# Residue replacements in a minibinder for a DUF2274 protein

The target is a DUF2274 domain-containing protein from Alphaproteobacteria.

Target sequence: MTKLKLETIEDDKPVNRMVKFPGAIYRDLTAYAEVLARDGGNTPAPDPIKLVVPMIQRFMATDKAFRKARAQFRQTRL

Starting binder sequence: PSIAEKLESLISQAKEIAKNSSPDVKVQLLFLARASKQTLEEFQNGDISEDEAMEIYLNGIDMFKWILAQS

Predicted starting complex, target first:
Amino acid sequence: MTKLKLETIEDDKPVNRMVKFPGAIYRDLTAYAEVLARDGGNTPAPDPIKLVVPMIQRFMATDKAFRKARAQFRQTRL
Amino acid sequence: PSIAEKLESLISQAKEIAKNSSPDVKVQLLFLARASKQTLEEFQNGDISEDEAMEIYLNGIDMFKWILAQS
Repeated sequence: MTKLKLETIEDDKPVNRMVKFPGAIYRDLTAYAEVLARDGGNTPAPDPIKLVVPMIQRFMATDKAFRKARAQFRQTRL
Repeated sequence: PSIAEKLESLISQAKEIAKNSSPDVKVQLLFLARASKQTLEEFQNGDISEDEAMEIYLNGIDMFKWILAQS
């Protein structure tokens, strides 16, 4: 099944951007990573930035209003 | 397999691979397992529909592949 869509030409390259975290948020992200690591074993400490993409992706996947709006937007592109 | 079985398999595989993964890969896999378990519980409690659970499951599979590709 290789049916082409108009938007399948889009390149899926990684995008690099700088993000400034409030210190309290970054401390909580670090604590989150440490809690997960404790449950799965021990050291060395994980880099908490590795959780950012999974957390964002999960948040958007569970946001019903967003998923509904996105689906409606795609249909109106006809 | 049922959506419950799919989610259980994803949780089990993520935890199994995490055991021998680097700290950075392990933390991501354990997050995925925790998130997938939450989805399974929400589905079993009737809080989300089968269709919604399937969408979240497929998103979880994409994340699993992405995590493994980075390691």

All structures and outcomes here are computed predictions, untested by experiment.

## K26L and L30D

Q: What happens when binder helix 2 takes both K26L and L30D?

A: The variant ranks far worse than the parent sequence, here the starting design. Originally, L30 rests against target L36 and K26 grazes target G40; afterwards, the binder cannot be placed reliably. A charge beside a hydrophobic leucine may be costly, but neither replacement is tested alone.

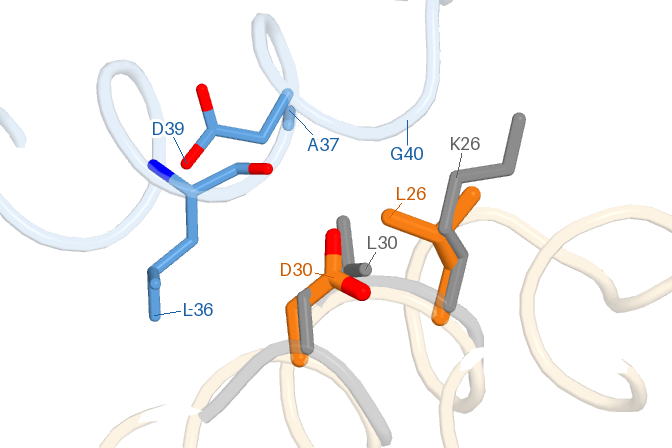
K26L and L30D near target L36 and G40, with old side chains gray, new ones orange and target residues blue. Throughout, dashed lines are the polar contacts of just the one model drawn; the text counts only contacts that most of the models share.

## E52D

Q: How does shortening an acidic side chain in binder helix 3, E52D, affect the design?

A: Predicted affinity increases, and this variant becomes the parent sequence. Aspartate keeps the salt bridges to target K64 and R67 but packs against K64 instead of R67, perhaps a better fit. Binder R34 also gains a hydrogen bond to target Y32.

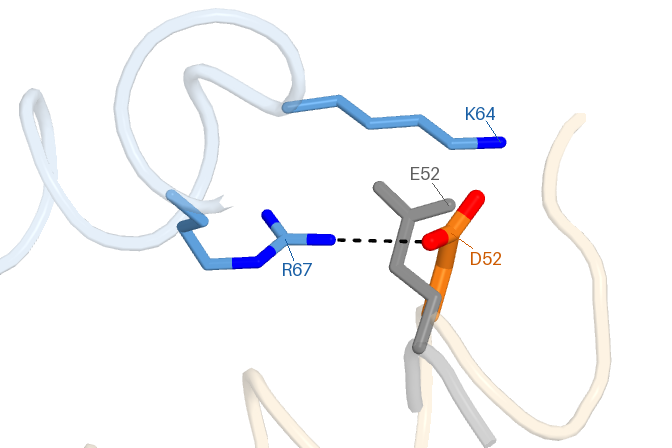
E52D beside target K64 and R67.

## K26P and L30A

Q: What do K26P and L30A do together?

A: The predicted effect is negative. Alanine still meets target L36, but proline loses the light contact with target G40, and binder P23 and D24 lose contacts with the target loop at P46 and D47. Proline may distort helix 2, though its share is uncertain.

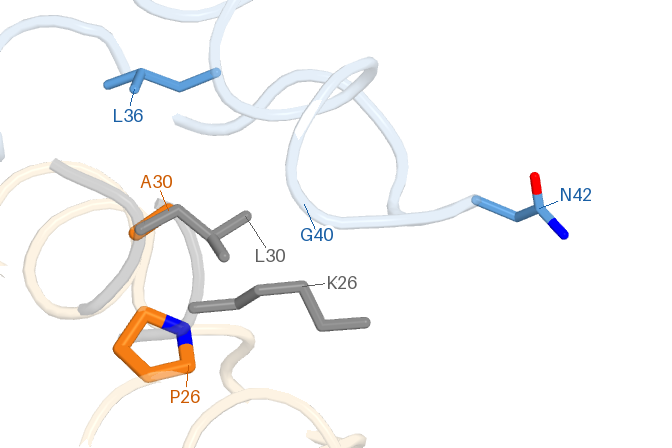
K26P and L30A near target L36, G40 and N42.

## M63S

Q: How does a small polar residue fare in helix 3, with M63S?

A: The ranking is about the same, and M63 stays. Packing against target P54 and Q57 gives way to a hydrogen bond with Q57, while binder N59 loses its backbone bond to that residue. Gains and losses may cancel.

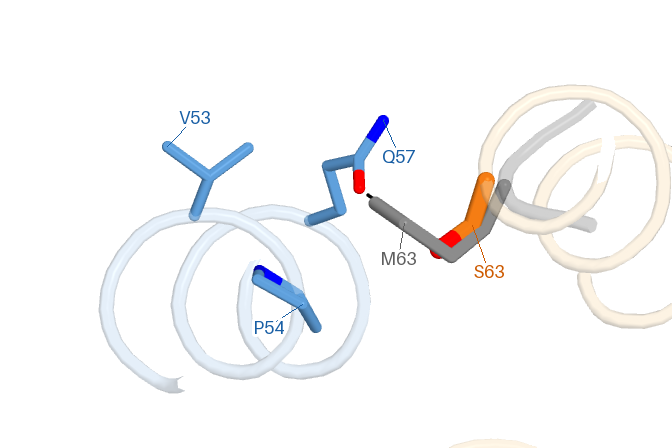
M63S near target V53, P54 and Q57.

## F31I and A35Q

Q: What follows from pairing F31I with A35Q in helix 2?

A: This variant ranks worse. Isoleucine keeps phenylalanine's contacts with target Y32, L36, L51, P54 and M55 but misses R58. Glutamine retains alanine's contacts with target R58 and adds a hydrogen bond to the P54 backbone. Poorer filling of this largely hydrophobic patch is plausible, but either replacement could be responsible.

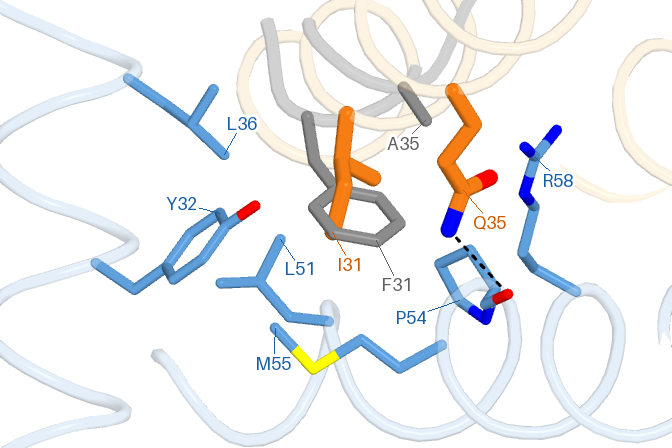
F31I and A35Q among target Y32, P54, M55 and R58.

## F31M and R34A

Q: How do F31M and R34A, a helical turn apart, change things?

A: The predicted effect is strongly negative, and no dependable binding arrangement emerges. The binder gives up both the ring on the hydrophobic patch and the arginine bonded to target Y32. Their contributions cannot be separated.

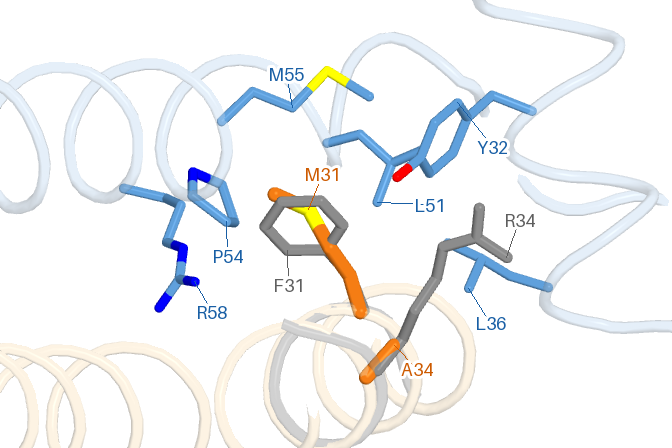
F31M and R34A near target Y32, L36 and M55.

## P23W

Q: What does tryptophan do early in helix 2, with P23W?

A: Predicted affinity decreases sharply. Proline lies against target P44 and P46, whereas tryptophan meets A37, T43 and P46. Binder D24 loses its hydrogen bond to the target D47 backbone, suggesting that the bulky ring disturbs the fit against this loop.

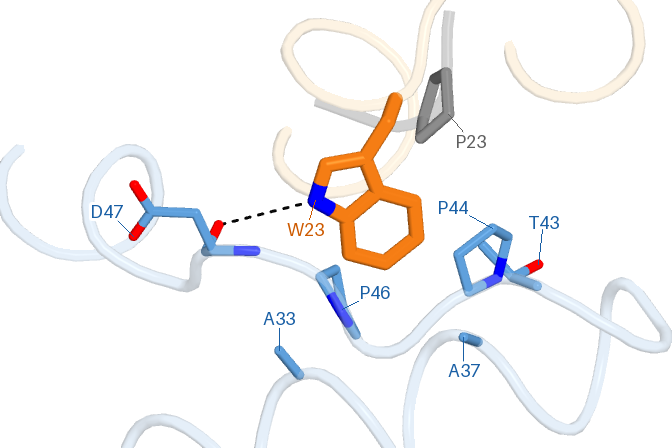
P23W near target A37, T43, P44 and P46.

## L30E and M63L

Q: Where does the combination of L30E and M63L rank?

A: It ranks worse than the parent sequence. Leucine preserves methionine's contacts with target P54 and Q57, but glutamate hardly reaches target L36, and binder R34 loses its bond to target Y32. Lost hydrophobic packing at position 30 is the likelier cause, though it is not isolated.

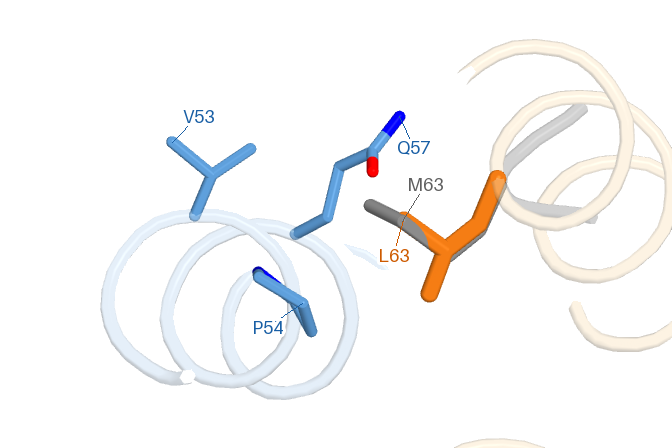
M63L beside target V53, P54 and Q57.

## K6R

Q: Does K6R, in binder helix 1, matter?

A: The predicted effect is about neutral, and K6 stays. Neither of these positively charged side chains makes lasting contact with the target.

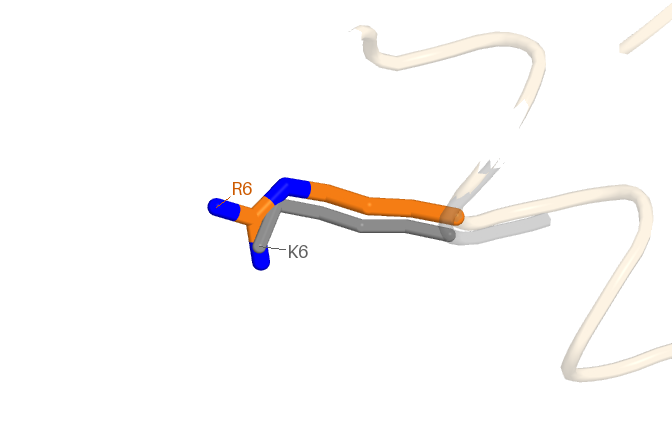
K6R, with no target residue near enough to draw.

## I56F

Q: What comes of placing an aromatic ring in helix 3 with I56F?

A: The variant ranks far worse. Isoleucine sits against target T62; phenylalanine only brushes target R58, and binder D52 stops packing against target K64. New contacts, from binder E55 to target R70 and binder W66 to target P14, suggest that the ring shifts the helix.

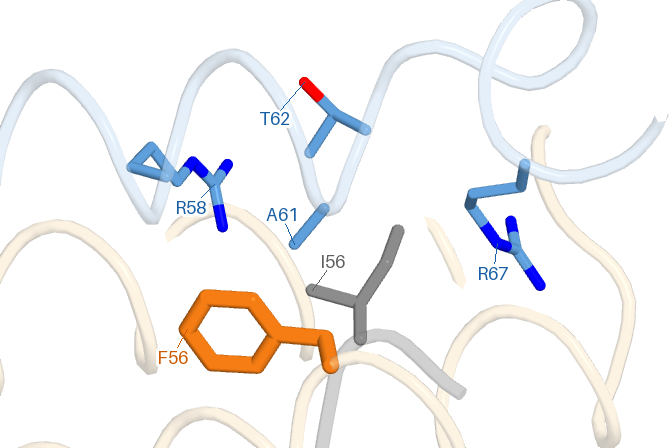
I56F near target R58, A61, T62 and R67.

## D52I

Q: How does the design respond to the hydrophobic replacement D52I?

A: Predicted affinity decreases. Isoleucine makes no consistent target contact, and losing the salt bridges to target K64 and R67 probably explains the cost. The bond from binder R34 to target Y32 also disappears.

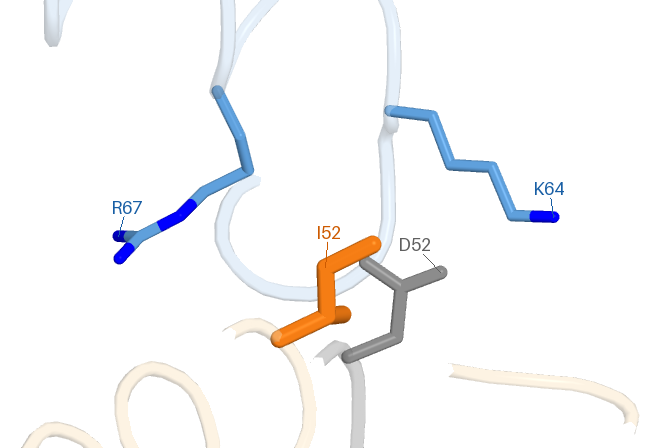
D52I beside target K64 and R67.

## N59S

Q: What is the effect of N59S in helix 3?

A: The predicted effect is positive, so S59 joins D52 in the parent sequence. Serine keeps asparagine's hydrogen bonding to target Q57 while shedding its packing against Q57 and A61. The smaller residue may ease crowding, but the contacts do not clearly explain the gain.

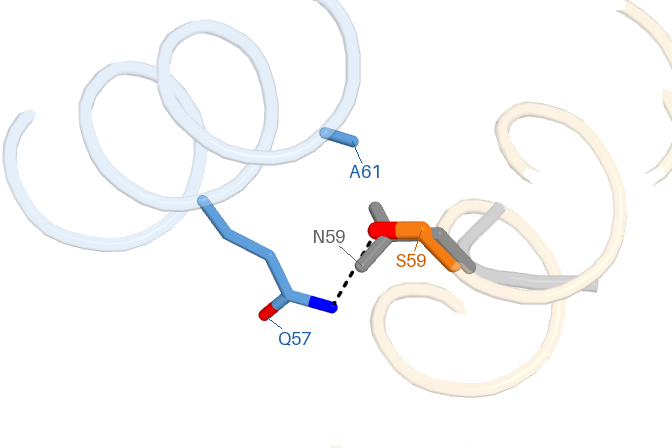
N59S beside target Q57 and A61.

## Q38L

Q: What happens with Q38L in helix 2?

A: It ranks worse. Both side chains only skim target R58, and binder R34 gains packing against target Y32 and L36, so the contacts leave this result unexplained.

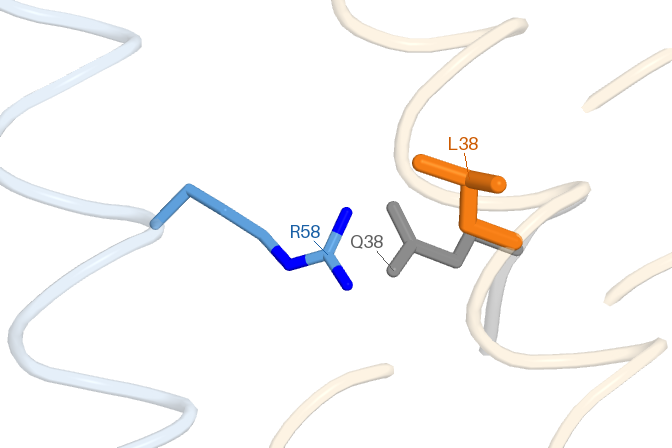
Q38L near target R58.

## D24N

Q: Does removing a charge from helix 2 with D24N make a difference?

A: Predicted affinity is essentially unchanged, and D24 stays. Like aspartate, asparagine hydrogen-bonds to the target D47 backbone and lies against K50, so the charge appears dispensable.

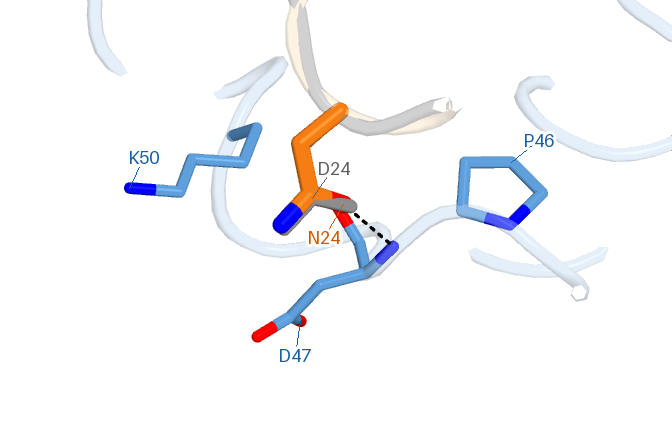
D24N near target P46, D47 and K50.

## D52M

Q: How does a flexible nonpolar side chain fare, with D52M?

A: The predicted effect is negative. Methionine packs against target T62, K64 and R67 but cannot form aspartate's salt bridges. Together with D52I, this suggests that the basic patch favors a negative charge.

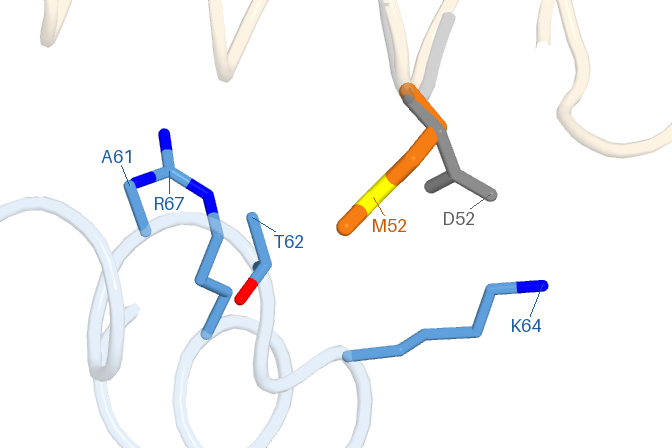
D52M near target T62, K64 and R67.

## F31W

Q: What does enlarging the ring with F31W do?

A: The variant ranks worse. Tryptophan touches the same target residues as phenylalanine, including Y32, L51 and M55, so the contacts offer no explanation. The larger ring may fit the patch less comfortably.

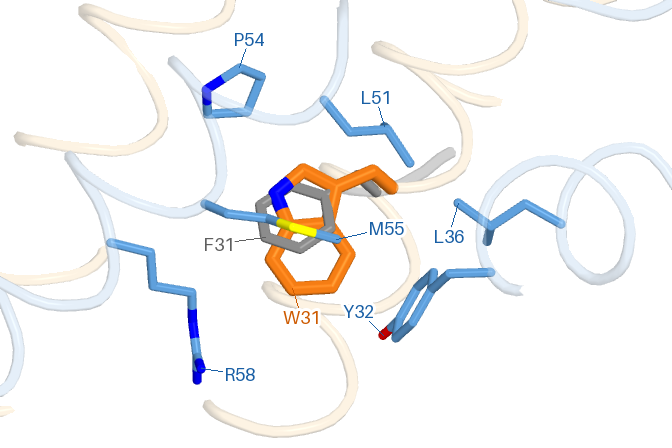
F31W among target Y32, L36, L51, P54, M55 and R58.

## D24M

Q: How does D24M compare with the parent sequence?

A: Predicted affinity decreases greatly. Methionine rests against target D47 and K50 but loses the hydrogen bond to the D47 backbone, although binder Q28 gains one to the target K50 backbone. Since asparagine is tolerated, a short polar side chain seems to suit this spot.

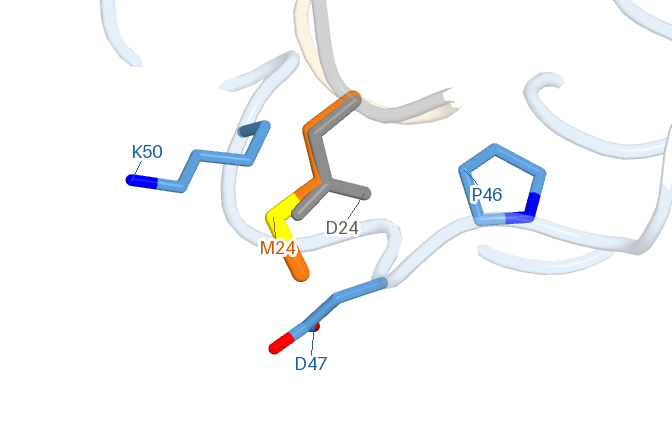
D24M near target P46, D47 and K50.

## V27L and W66R

Q: What results from V27L in helix 2 together with W66R in helix 3?

A: The variant ranks better, and both replacements are kept. Leucine meets target A33, L36, P46 and L51 as valine does, perhaps filling the space more fully. Arginine trades tryptophan's contact with target V53 for a salt bridge to target D12. Neither replacement can be credited alone. Binder R34 and I56 gain packing, while D24 loses its bond to target D47 and S59 its side-chain bond to target Q57, so those bonds appear not to be essential.

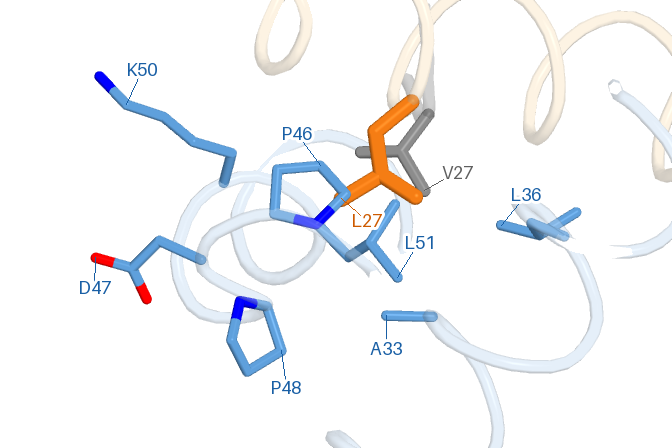
V27L among target A33, L36, P46 and L51.

## What the predictions favor

The best design carries V27L, E52D, N59S and W66R. It ranks far better than the start, with a confidently predicted interface.

Final binder sequence: PSIAEKLESLISQAKEIAKNSSPDVKLQLLFLARASKQTLEEFQNGDISEDDAMEIYLSGIDMFKRILAQS

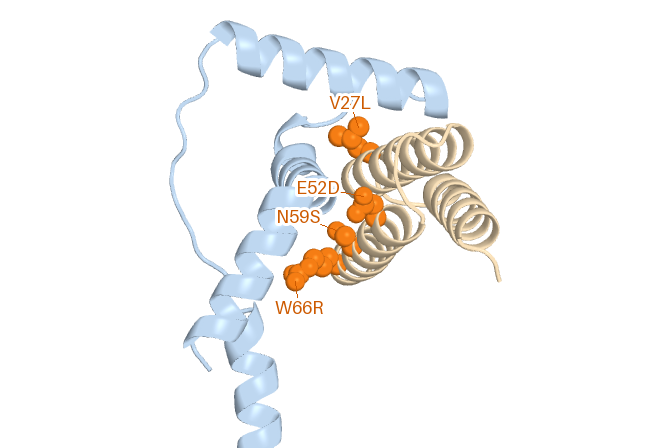
The final complex, with the target pale blue, the binder pale orange and side chains that differ from the start as orange spheres.

Binder helices 2 and 3 carry the modelled interface. On helix 2, the predictions favor hydrophobic residues at 27, 30 and 31 around target L36, with phenylalanine preferred at 31. Nearby, binder R34 hydrogen-bonds to target Y32, and binder A35 and T39 to target R58. Against the target loop, proline suits position 23 and a short polar residue suits 24.

On helix 3, they favor aspartate at 52 facing target K64 and R67, isoleucine at 56 against target A61 and T62, and serine at 59 beside target Q57. Position 63 tolerates serine as well as methionine. Arginine at 66 reaches target D12, though it is supported only in combination with V27L.

The predictions argue against bulkier rings at binder positions 23, 31 and 56, and against nonpolar residues at 24, 38 and 52. Acidic residues at 30 and proline at 26 also look unfavorable, on the weaker evidence of paired replacements.